# Fitting a nanobody to a helical patch of pyridoxamine 5-phosphate oxidase

How can a binder cover an oily patch while accommodating the polar groups around it? This site on pyridoxamine 5-phosphate oxidase from Vibrio caribbeanicus poses that problem, mixing aromatic and aliphatic side chains with charges and amides, mostly on helices. All structures here are modelled, so every effect on binding is a prediction rather than a measurement.

Target sequence (possibly a single domain): MSVNLSNLPVEEKNIIELEKQAAFLVWQIRESKAMPEHIETQANKISDSREREAFLDFITKYKQIMNVA

Starting nanobody: EVQLVESGGGLVQPGGSLRLSCTASGMVSNIIMMGWYRQAPGNQRELAATIFVGGVTFYADSVKGRFTISRDKNTVYLQMNSLKPEDTAVYYCHLEQKDSGGIIDPYWGQGTQVTVSS

Here is the predicted structure of the unmutated complex.
């Protein structure tokens, strides 16, 4: 599905990026390279509530994958 | 019980390309991430690139835009383009998998040398 090859839907690009950010942040927390408090800090920078919830859902997903409390 | 075999290293000139591969064999099951760490002489081993279960990729800032990681089943590849002398290091394949009890087991390859020199 393509609306315009040069203009991918913003929502799709944002969700892909949010999953990457969540996976990486959880990995950093597991490796003691970031503090758990950074989750809320990063979530608070996301102004759209749907995107913020998606980010937090990805955080939960990757915590389960990486055994992070 | 998991063995990782790397290949594809070597000597290249600056600006060149190499493609690393790593195949996991043995008791491979629930892989949660596969990727590459690297260690230059006198430095700590650092994550260069990894691919998580589900296909989500991560790259260190120093290699972003030049390296591409991909995975096909139990084999991970690292396409390394626009190589710089600073990329000279031993590259170690890394794999983590979960056992049936939910314990994460890490595995490391023996390393493959990449040397970027004119």
């Amino acid at each position: 599905m393509s609306v315009n090859l040069s203009n991918l839907p913003v929502e799709e690009k944002n969700i892909i990026e949010l999953e990457k950010q969540a996976a990486f942040l959880v990995w950093q927390i597991r490796e003691s390279k970031a503090m758990p408090e950074h989750i809320e800090t990063q979530a608070n920078k996301i102004s759209d509530s749907r995107e913020r919830e998606a980010f937090l859902d990805f955080i939960t997903k990757y915590k389960q994958i990486m055994n992070v409390a | 019980e998991v063995q990782l075999v790397e290949s594809g290293g070597g000597l290249v000139q600056p600006g060149g390309s190499l493609r690393l591969s790593c195949t996991a064999s043995g008791m491979v099951s629930n892989i949660i991430m596969m990727g590459w760490y690297r260690q230059a002489p006198g430095n700590q081993r650092e994550l260069a690139a990894t691919i998580f279960v589900g296909g989500v990729t991560f790259y260190a800032d120093s290699v972003k835009g030049r390296f591409t990681i991909s995975r096909d089943k139990n084999t991970v590849y690292l396409q390394m383009n626009s190589l710089k002398p600073e990329d000279t290091a031993v590259y170690y394949c890394h794999l983590e998998q979960k056992d049936s009890g939910g314990i994460i087991d890490p595995y490391w390859g023996q390393g493959t040398q990449v040397t970027v020199s004119s």

Numbering runs sequentially along each chain, not by an antibody scheme. Substituted residues belong to the binder, and the partners they touch belong to the target. Each variant is built on and compared with the current lead, initially the starting nanobody, and only an improvement is carried forward.

## Ile104Val and Asp105Asn

In CDR3, Ile104 rests on target Met66 and Asn67, while Asp105 has no steady partner. True or false: this pair strengthens binding.

Prediction: False; binding gets weaker. Val104 keeps Asn67 but loses Met66, Asn105 finds no partner, and binder Phe52 leaves Trp27. Reduced packing may contribute, though neither substitution is tested alone.

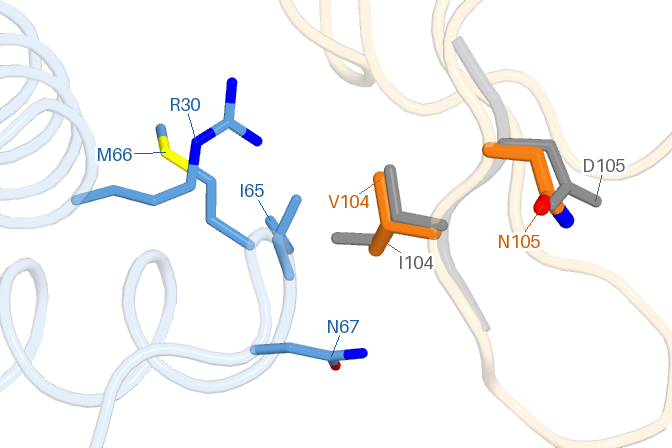
Ile104Val and Asp105Asn near target Met66 and Asn67, with old side chains gray, new ones orange and target residues blue. Dashes in these pictures mark polar contacts in a single prediction; the discussion ignores those that don't recur across predictions.

## Val56Met, Phe58Trp and Ile104Asp

In CDR2, Val56 lies against Glu19 and Lys20, and Phe58 against Phe24; Ile104 covers Met66 and Asn67. What is the expected affinity change?

Prediction: A large decrease. The model finds no convincing way to dock this variant. Extra bulk in CDR2 or a charge beside oily Met66 could be responsible.

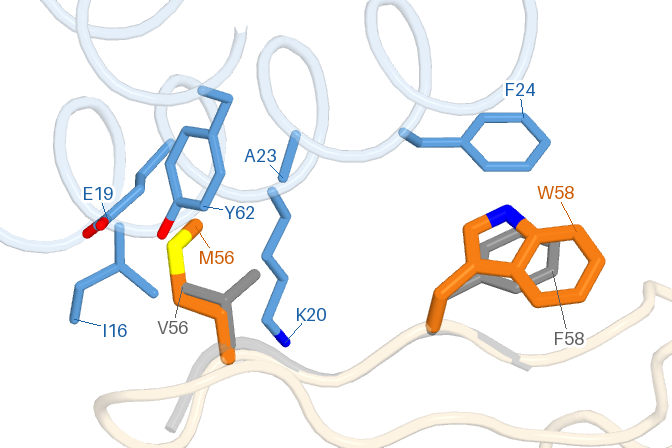
Val56Met and Phe58Trp laid onto the earlier pose, near target Glu19, Lys20 and Phe24.

## Phe58Ile and Ile104Val

Phe58 touches Phe24, and Ile104 touches Met66 and Asn67. Say whether this pair raises predicted binding.

Prediction: It does, and this variant becomes the current lead. Ile58 meets Ala23, Phe24 and Trp27, while Val104 keeps only Asn67. Binder Met33 shifts from Trp27 to Met66, Phe52 trades Trp27 for Tyr62, and Val53 leaves Ile65. Since Ile104Val also appeared in a weaker variant, the likelier source of the gain is Ile58, whose branched shape may nestle better against the helix.

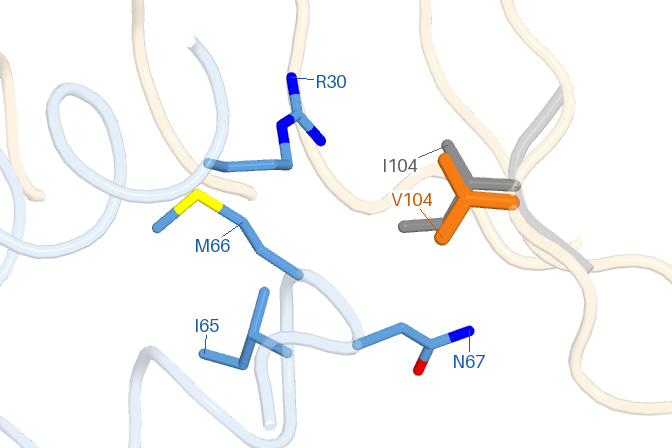
Ile104Val near target Met66 and Asn67.

## Phe52Arg, Lys98Arg and Gly102Arg

Phe52 in CDR2 sits against Ala23, Tyr62 and Met66. In CDR3, Lys98 hydrogen-bonds to Asn67 and the backbone of Gln64 and Ile65, and the Gly102 backbone bonds to Asn67. What do these substitutions do to modelled affinity?

Prediction: They lower it sharply, leaving no reliable pose. The arginines plausibly bring charge into a nonpolar patch and crowd the hydrogen bonds.

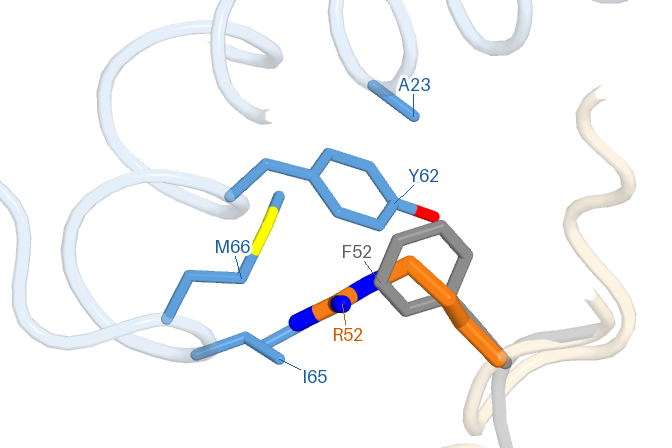
Phe52Arg laid onto the earlier pose, near target Ala23, Tyr62 and Met66.

## Met33Gln and Thr57Leu

Met33 in CDR1 contacts Met66, while Thr57 in CDR2 only grazes Lys20. True or false: this pair strengthens binding.

Prediction: False; binding gets much weaker, and the placement is uncertain. Glutamine's amide may suit Met66 poorly, although Leu57 could share the blame.

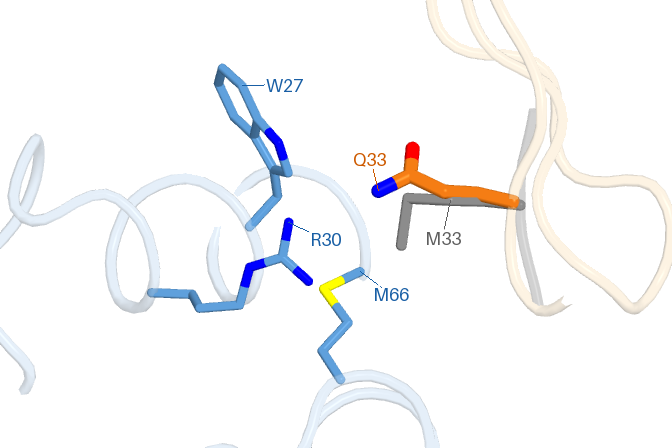
Met33Gln near target Trp27, Arg30 and Met66.

## Met33Val and Ile58Asp

Met33 reaches Met66, and Ile58 lies against Ala23, Phe24 and Trp27. What is the expected affinity change?

Prediction: A steep decrease, with no dependable complex. Burying aspartate against hydrophobic residues probably costs too much lost hydration, and valine may fall short of Met66.

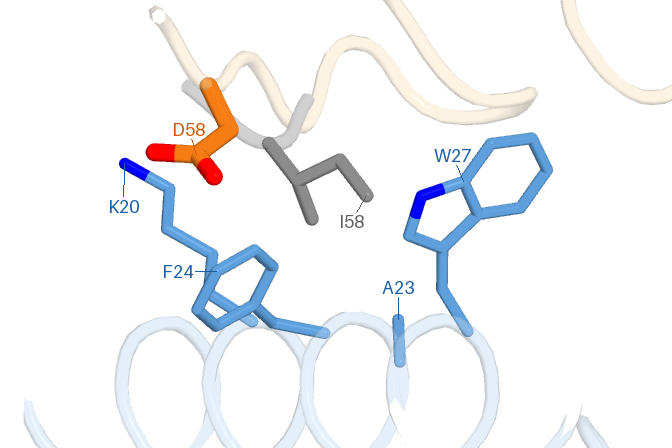
Ile58Asp near target Ala23, Phe24 and Trp27.

## Ile32Leu and Lys98His

Ile32 in CDR1 rests on Ile65, and Lys98 bonds to Gln64, Ile65 and Asn67. Say whether this pair raises predicted binding.

Prediction: It doesn't; it lowers it greatly. Leu32 still touches Ile65, but His98 has no steady partner, which points to the missing lysine. A long chain ending in a positive charge is well suited to backbone carbonyls at a helix end.

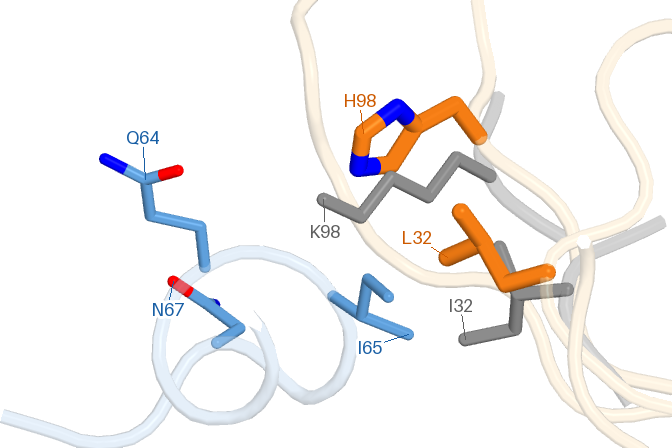
Lys98His and Ile32Leu near target Gln64, Ile65 and Asn67.

## Phe52Tyr, Val56Asn and Glu96Arg

Phe52 contacts Ala23, Tyr62 and Met66; Val56 contacts Glu19, Lys20 and Tyr62; and Glu96 in CDR3 forms a salt bridge with Arg30. What does this trio do to modelled affinity?

Prediction: Lowers it drastically, and no clear pose emerges. Arg96 would likely repel Arg30, while the other substitutions add polar groups to packed surfaces.

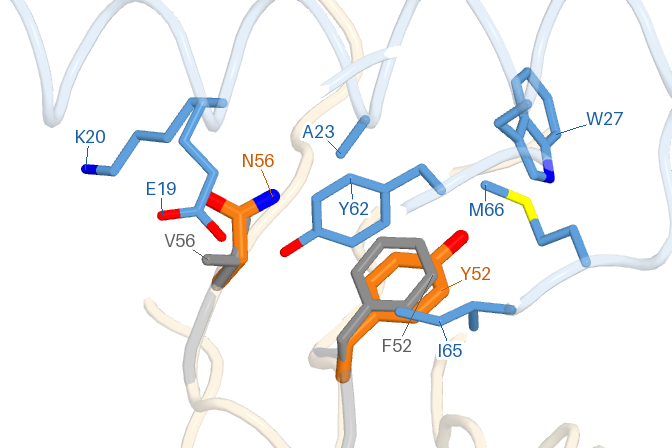
Phe52Tyr and Val56Asn laid onto the earlier pose, near target Glu19, Ala23 and Tyr62.

## Met33Phe, Ile58Arg and Tyr59Pro

Met33 touches Met66, Ile58 covers Ala23, Phe24 and Trp27, and Tyr59 in CDR2 brushes Phe24. True or false: this trio strengthens binding.

Prediction: False; binding gets far weaker, without a credible docking position. A rigid ring at 33, a charge at 58 or a backbone distorted by proline could each disrupt the fit.

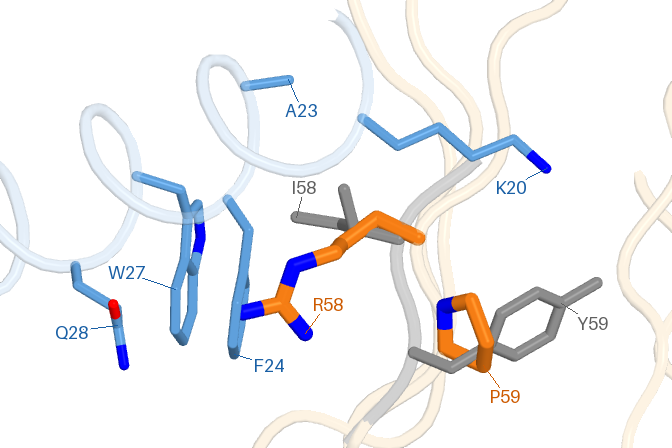
Ile58Arg and Tyr59Pro laid onto the earlier pose, near target Phe24 and Trp27.

## Ile32Ser and Thr57Tyr

Ile32 leans on Ile65, while Thr57 makes slight contact with Lys20. What is the expected affinity change?

Prediction: A large decrease. Ser32 hardly reaches Ile65, and Tyr57 still only skims Lys20. Binder Val53 picks up Ile65, but Met33 loses Met66 and Lys98 loses its bond to the Ile65 backbone. Removing the hydrophobic support at 32 may loosen its neighbors.

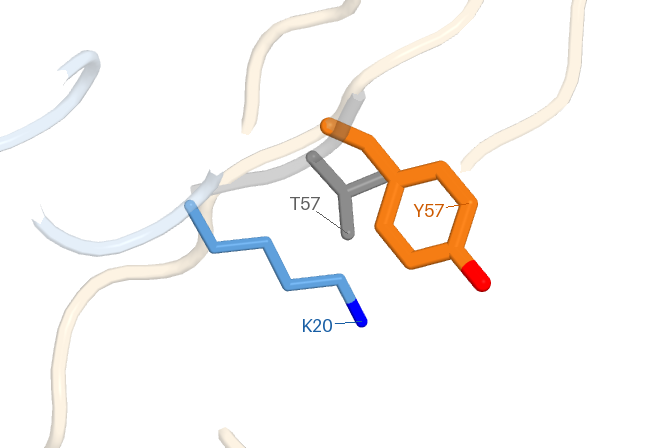
Thr57Tyr beside target Lys20.

## Ile58Leu, Ile103Thr and Val104Ile

Ile58 meets Ala23, Phe24 and Trp27. In CDR3, Ile103 grazes Asn67 and Val104 rests on it. Say whether this trio raises predicted binding.

Prediction: It doesn't; binding is essentially flat, so the current lead stays. Leu58 loses Trp27, Ile104 adds Met66, and Thr103 remains peripheral. The loss and gain may cancel.

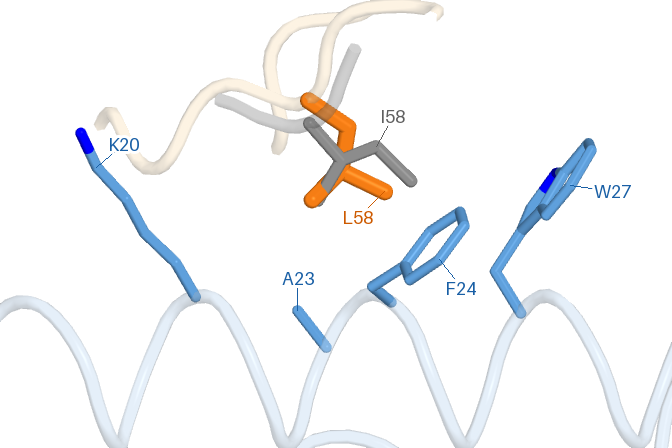
Ile58Leu near target Ala23, Phe24 and Trp27.

## Phe52Leu, Val56Arg and Lys98Val

Phe52 and Val56 together cover Glu19, Lys20, Ala23, Tyr62 and Met66, while Lys98 bonds to Gln64, Ile65 and Asn67. What does this trio do to modelled affinity?

Prediction: Lowers it severely. The nanobody docks differently, with Leu52 against Glu19, Arg56 forming a salt bridge to that same residue, and Val98 on Phe24 and Trp27. These contacts apparently cannot replace the original packing and hydrogen bonds.

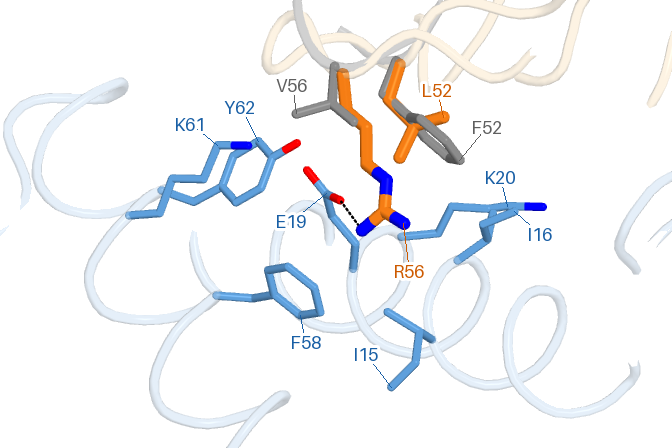
Phe52Leu and Val56Arg near target Glu19, with the old binder laid onto the new pose.

## Glu96Tyr and Lys98Ile

Glu96 pairs with Arg30, and Lys98 bonds to Gln64, Ile65 and Asn67. True or false: this pair strengthens binding.

Prediction: False; binding gets much weaker, and the model cannot place the nanobody with confidence. Tyrosine cannot form the salt bridge, nor isoleucine the side-chain hydrogen bonds, so CDR3 probably loses its anchors.

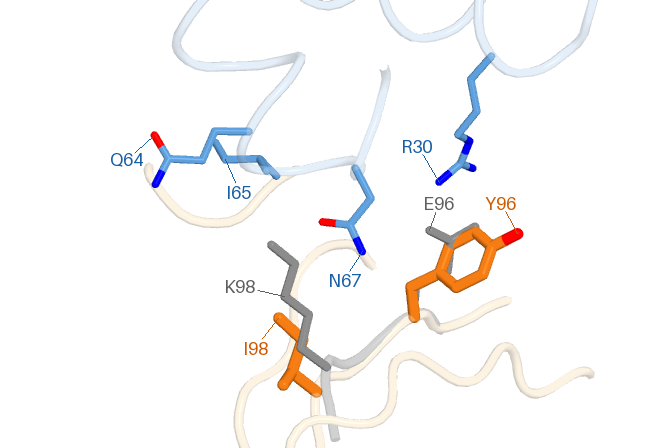
Lys98Ile and Glu96Tyr laid onto the earlier pose, near target Arg30, Gln64, Ile65 and Asn67.

## Ile32Phe, Ile58Tyr and Val104Leu

Ile32 touches Ile65, Ile58 touches Ala23, Phe24 and Trp27, and Val104 touches Asn67. What is the expected affinity change?

Prediction: A sharp decrease, with the pose unresolved. All three side chains grow, and the rings in particular may be too bulky.

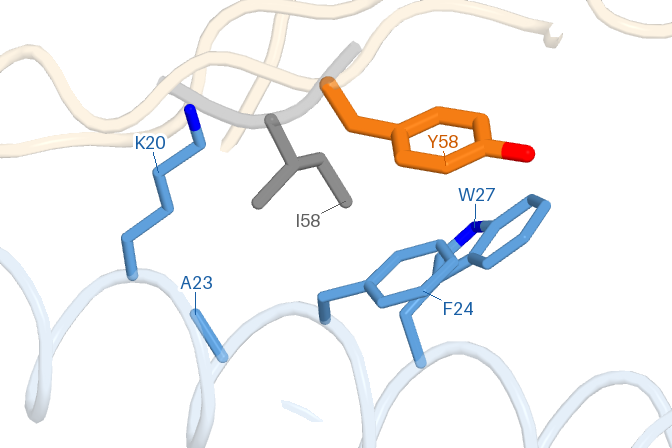
Ile58Tyr near target Ala23, Phe24 and Trp27.

## Phe52Ile, Ile103Leu and Val104Ile

Phe52 spans Ala23, Tyr62 and Met66, Ile103 skims Asn67, and Val104 lies against it. Say whether this trio raises predicted binding.

Prediction: It doesn't; it lowers it greatly, and no trustworthy pose remains. Ile104 was tolerated earlier and position 103 is peripheral, so suspicion falls on Ile52, which may not fill the space left by the ring.

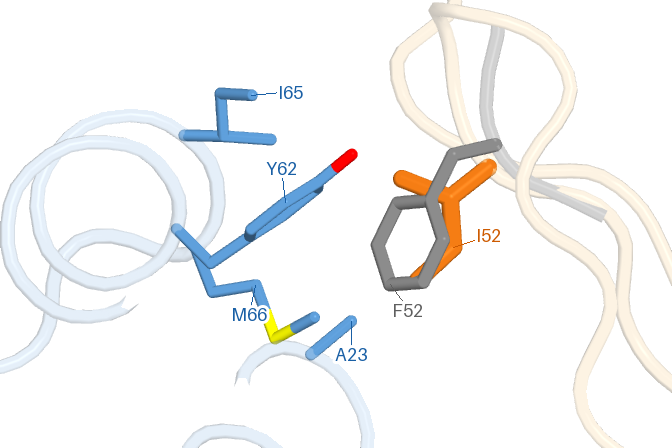
Phe52Ile near target Ala23, Tyr62 and Met66.

## Ile58Met and Val104Tyr

Ile58 contacts Ala23, Phe24 and Trp27, and Val104 contacts Asn67. What does this pair do to modelled affinity?

Prediction: Lowers it substantially. Met58 loses Ala23. Tyr104 lies on Met66 and Asn67 and hydrogen-bonds to Arg30, but binder Lys98 loses its bonds to Gln64, Ile65 and Asn67. The tyrosine may gain its contacts by displacing more valuable ones.

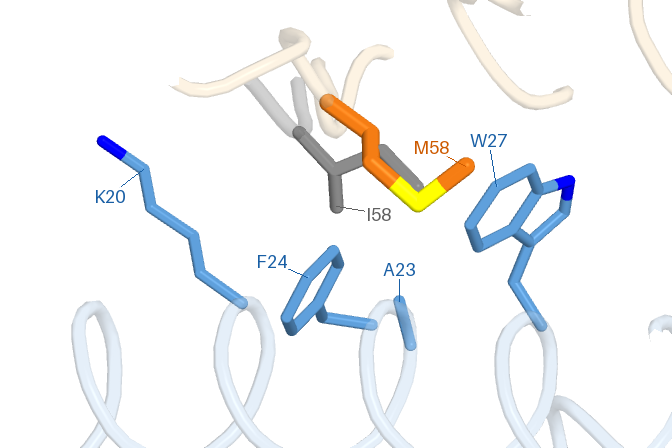
Ile58Met near target Ala23, Phe24 and Trp27.

## Ile58Arg, Gly102Gln and Ile103His

Ile58 sits on Ala23, Phe24 and Trp27, the Gly102 backbone bonds to Asn67, and Ile103 brushes Asn67. True or false: this trio strengthens binding.

Prediction: False; binding gets far weaker, with no settled arrangement. A charge again faces the hydrophobic patch, and replacing flexible glycine may strain CDR3.

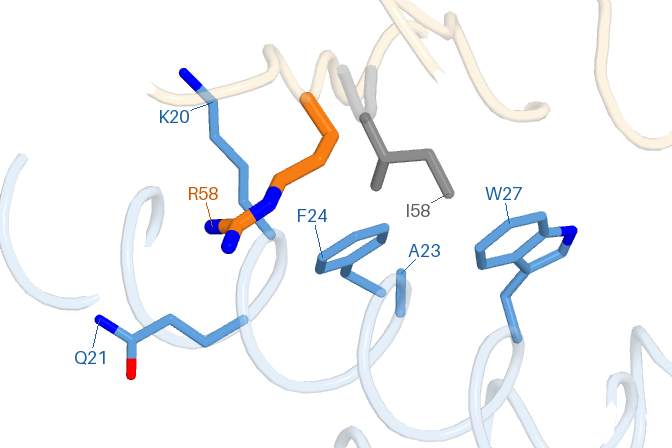
Ile58Arg near target Ala23, Phe24 and Trp27.

## Thr57Ala, Ile103Thr and Val104Ile

Thr57 grazes Lys20, Ile103 grazes Asn67, and Val104 rests on Asn67. What is the expected affinity change?

Prediction: An increase, making this the current lead. Ile104 reaches both Met66 and Asn67, while Ala57 and Thr103 stay peripheral. The same CDR3 substitutions gave no gain alongside Leu58 and Thr57, so keeping Ile58 may let the added packing pay off, or Ala57 may help in a way the contacts don't show.

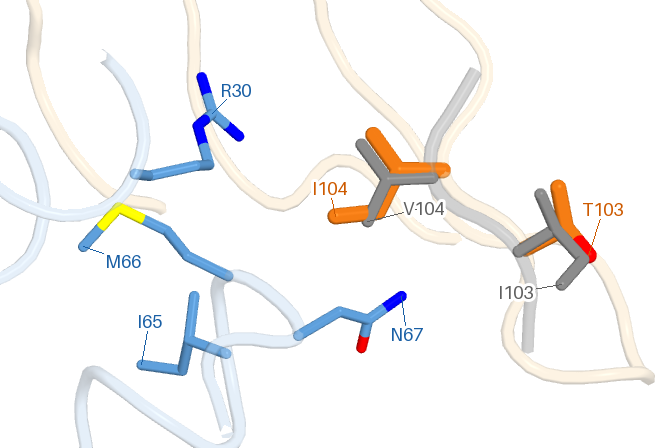
Val104Ile and Ile103Thr near target Met66 and Asn67.

## What the target wants

That last variant is the best overall, with a confidently modelled interface and far better predicted binding than the start. It carries Thr57Ala, Phe58Ile and Ile103Thr, with position 104 back to isoleucine.

Final nanobody: EVQLVESGGGLVQPGGSLRLSCTASGMVSNIIMMGWYRQAPGNQRELAATIFVGGVAIYADSVKGRFTISRDKNTVYLQMNSLKPEDTAVYYCHLEQKDSGGTIDPYWGQGTQVTVSS

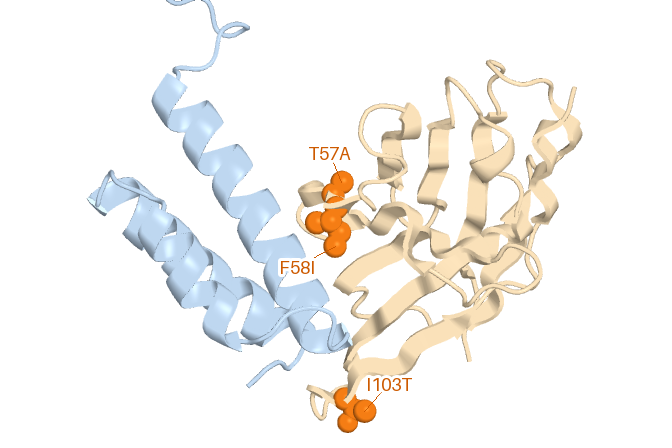
The final complex, with the target pale blue, the binder pale orange and side chains that differ from the start as orange spheres.

Although no substitution was tested alone, the predictions favor closely fitted hydrophobic side chains. Binder Ile58 covers target Ala23, Phe24 and Trp27, and the Phe52 ring spans Ala23, Tyr62, Ile65 and Met66. Around them, Ile32 meets Ile65, Met33 and Ile104 meet Met66, Val56 meets Glu19 and Lys20, and framework Leu47 meets Trp27.

They also favor keeping the binder's polar anchors: Glu96 for target Arg30, Lys98 for Asn67 and the backbone of Gln64 and Ile65, and Gly102 for its backbone bond to Asn67. Peripheral positions 57 and 103 accept small residues.

The predictions argue against charges at the hydrophobic positions, large rings at 58 or 104, replacing Phe52, and any new contact gained at the expense of Lys98's hydrogen bonds.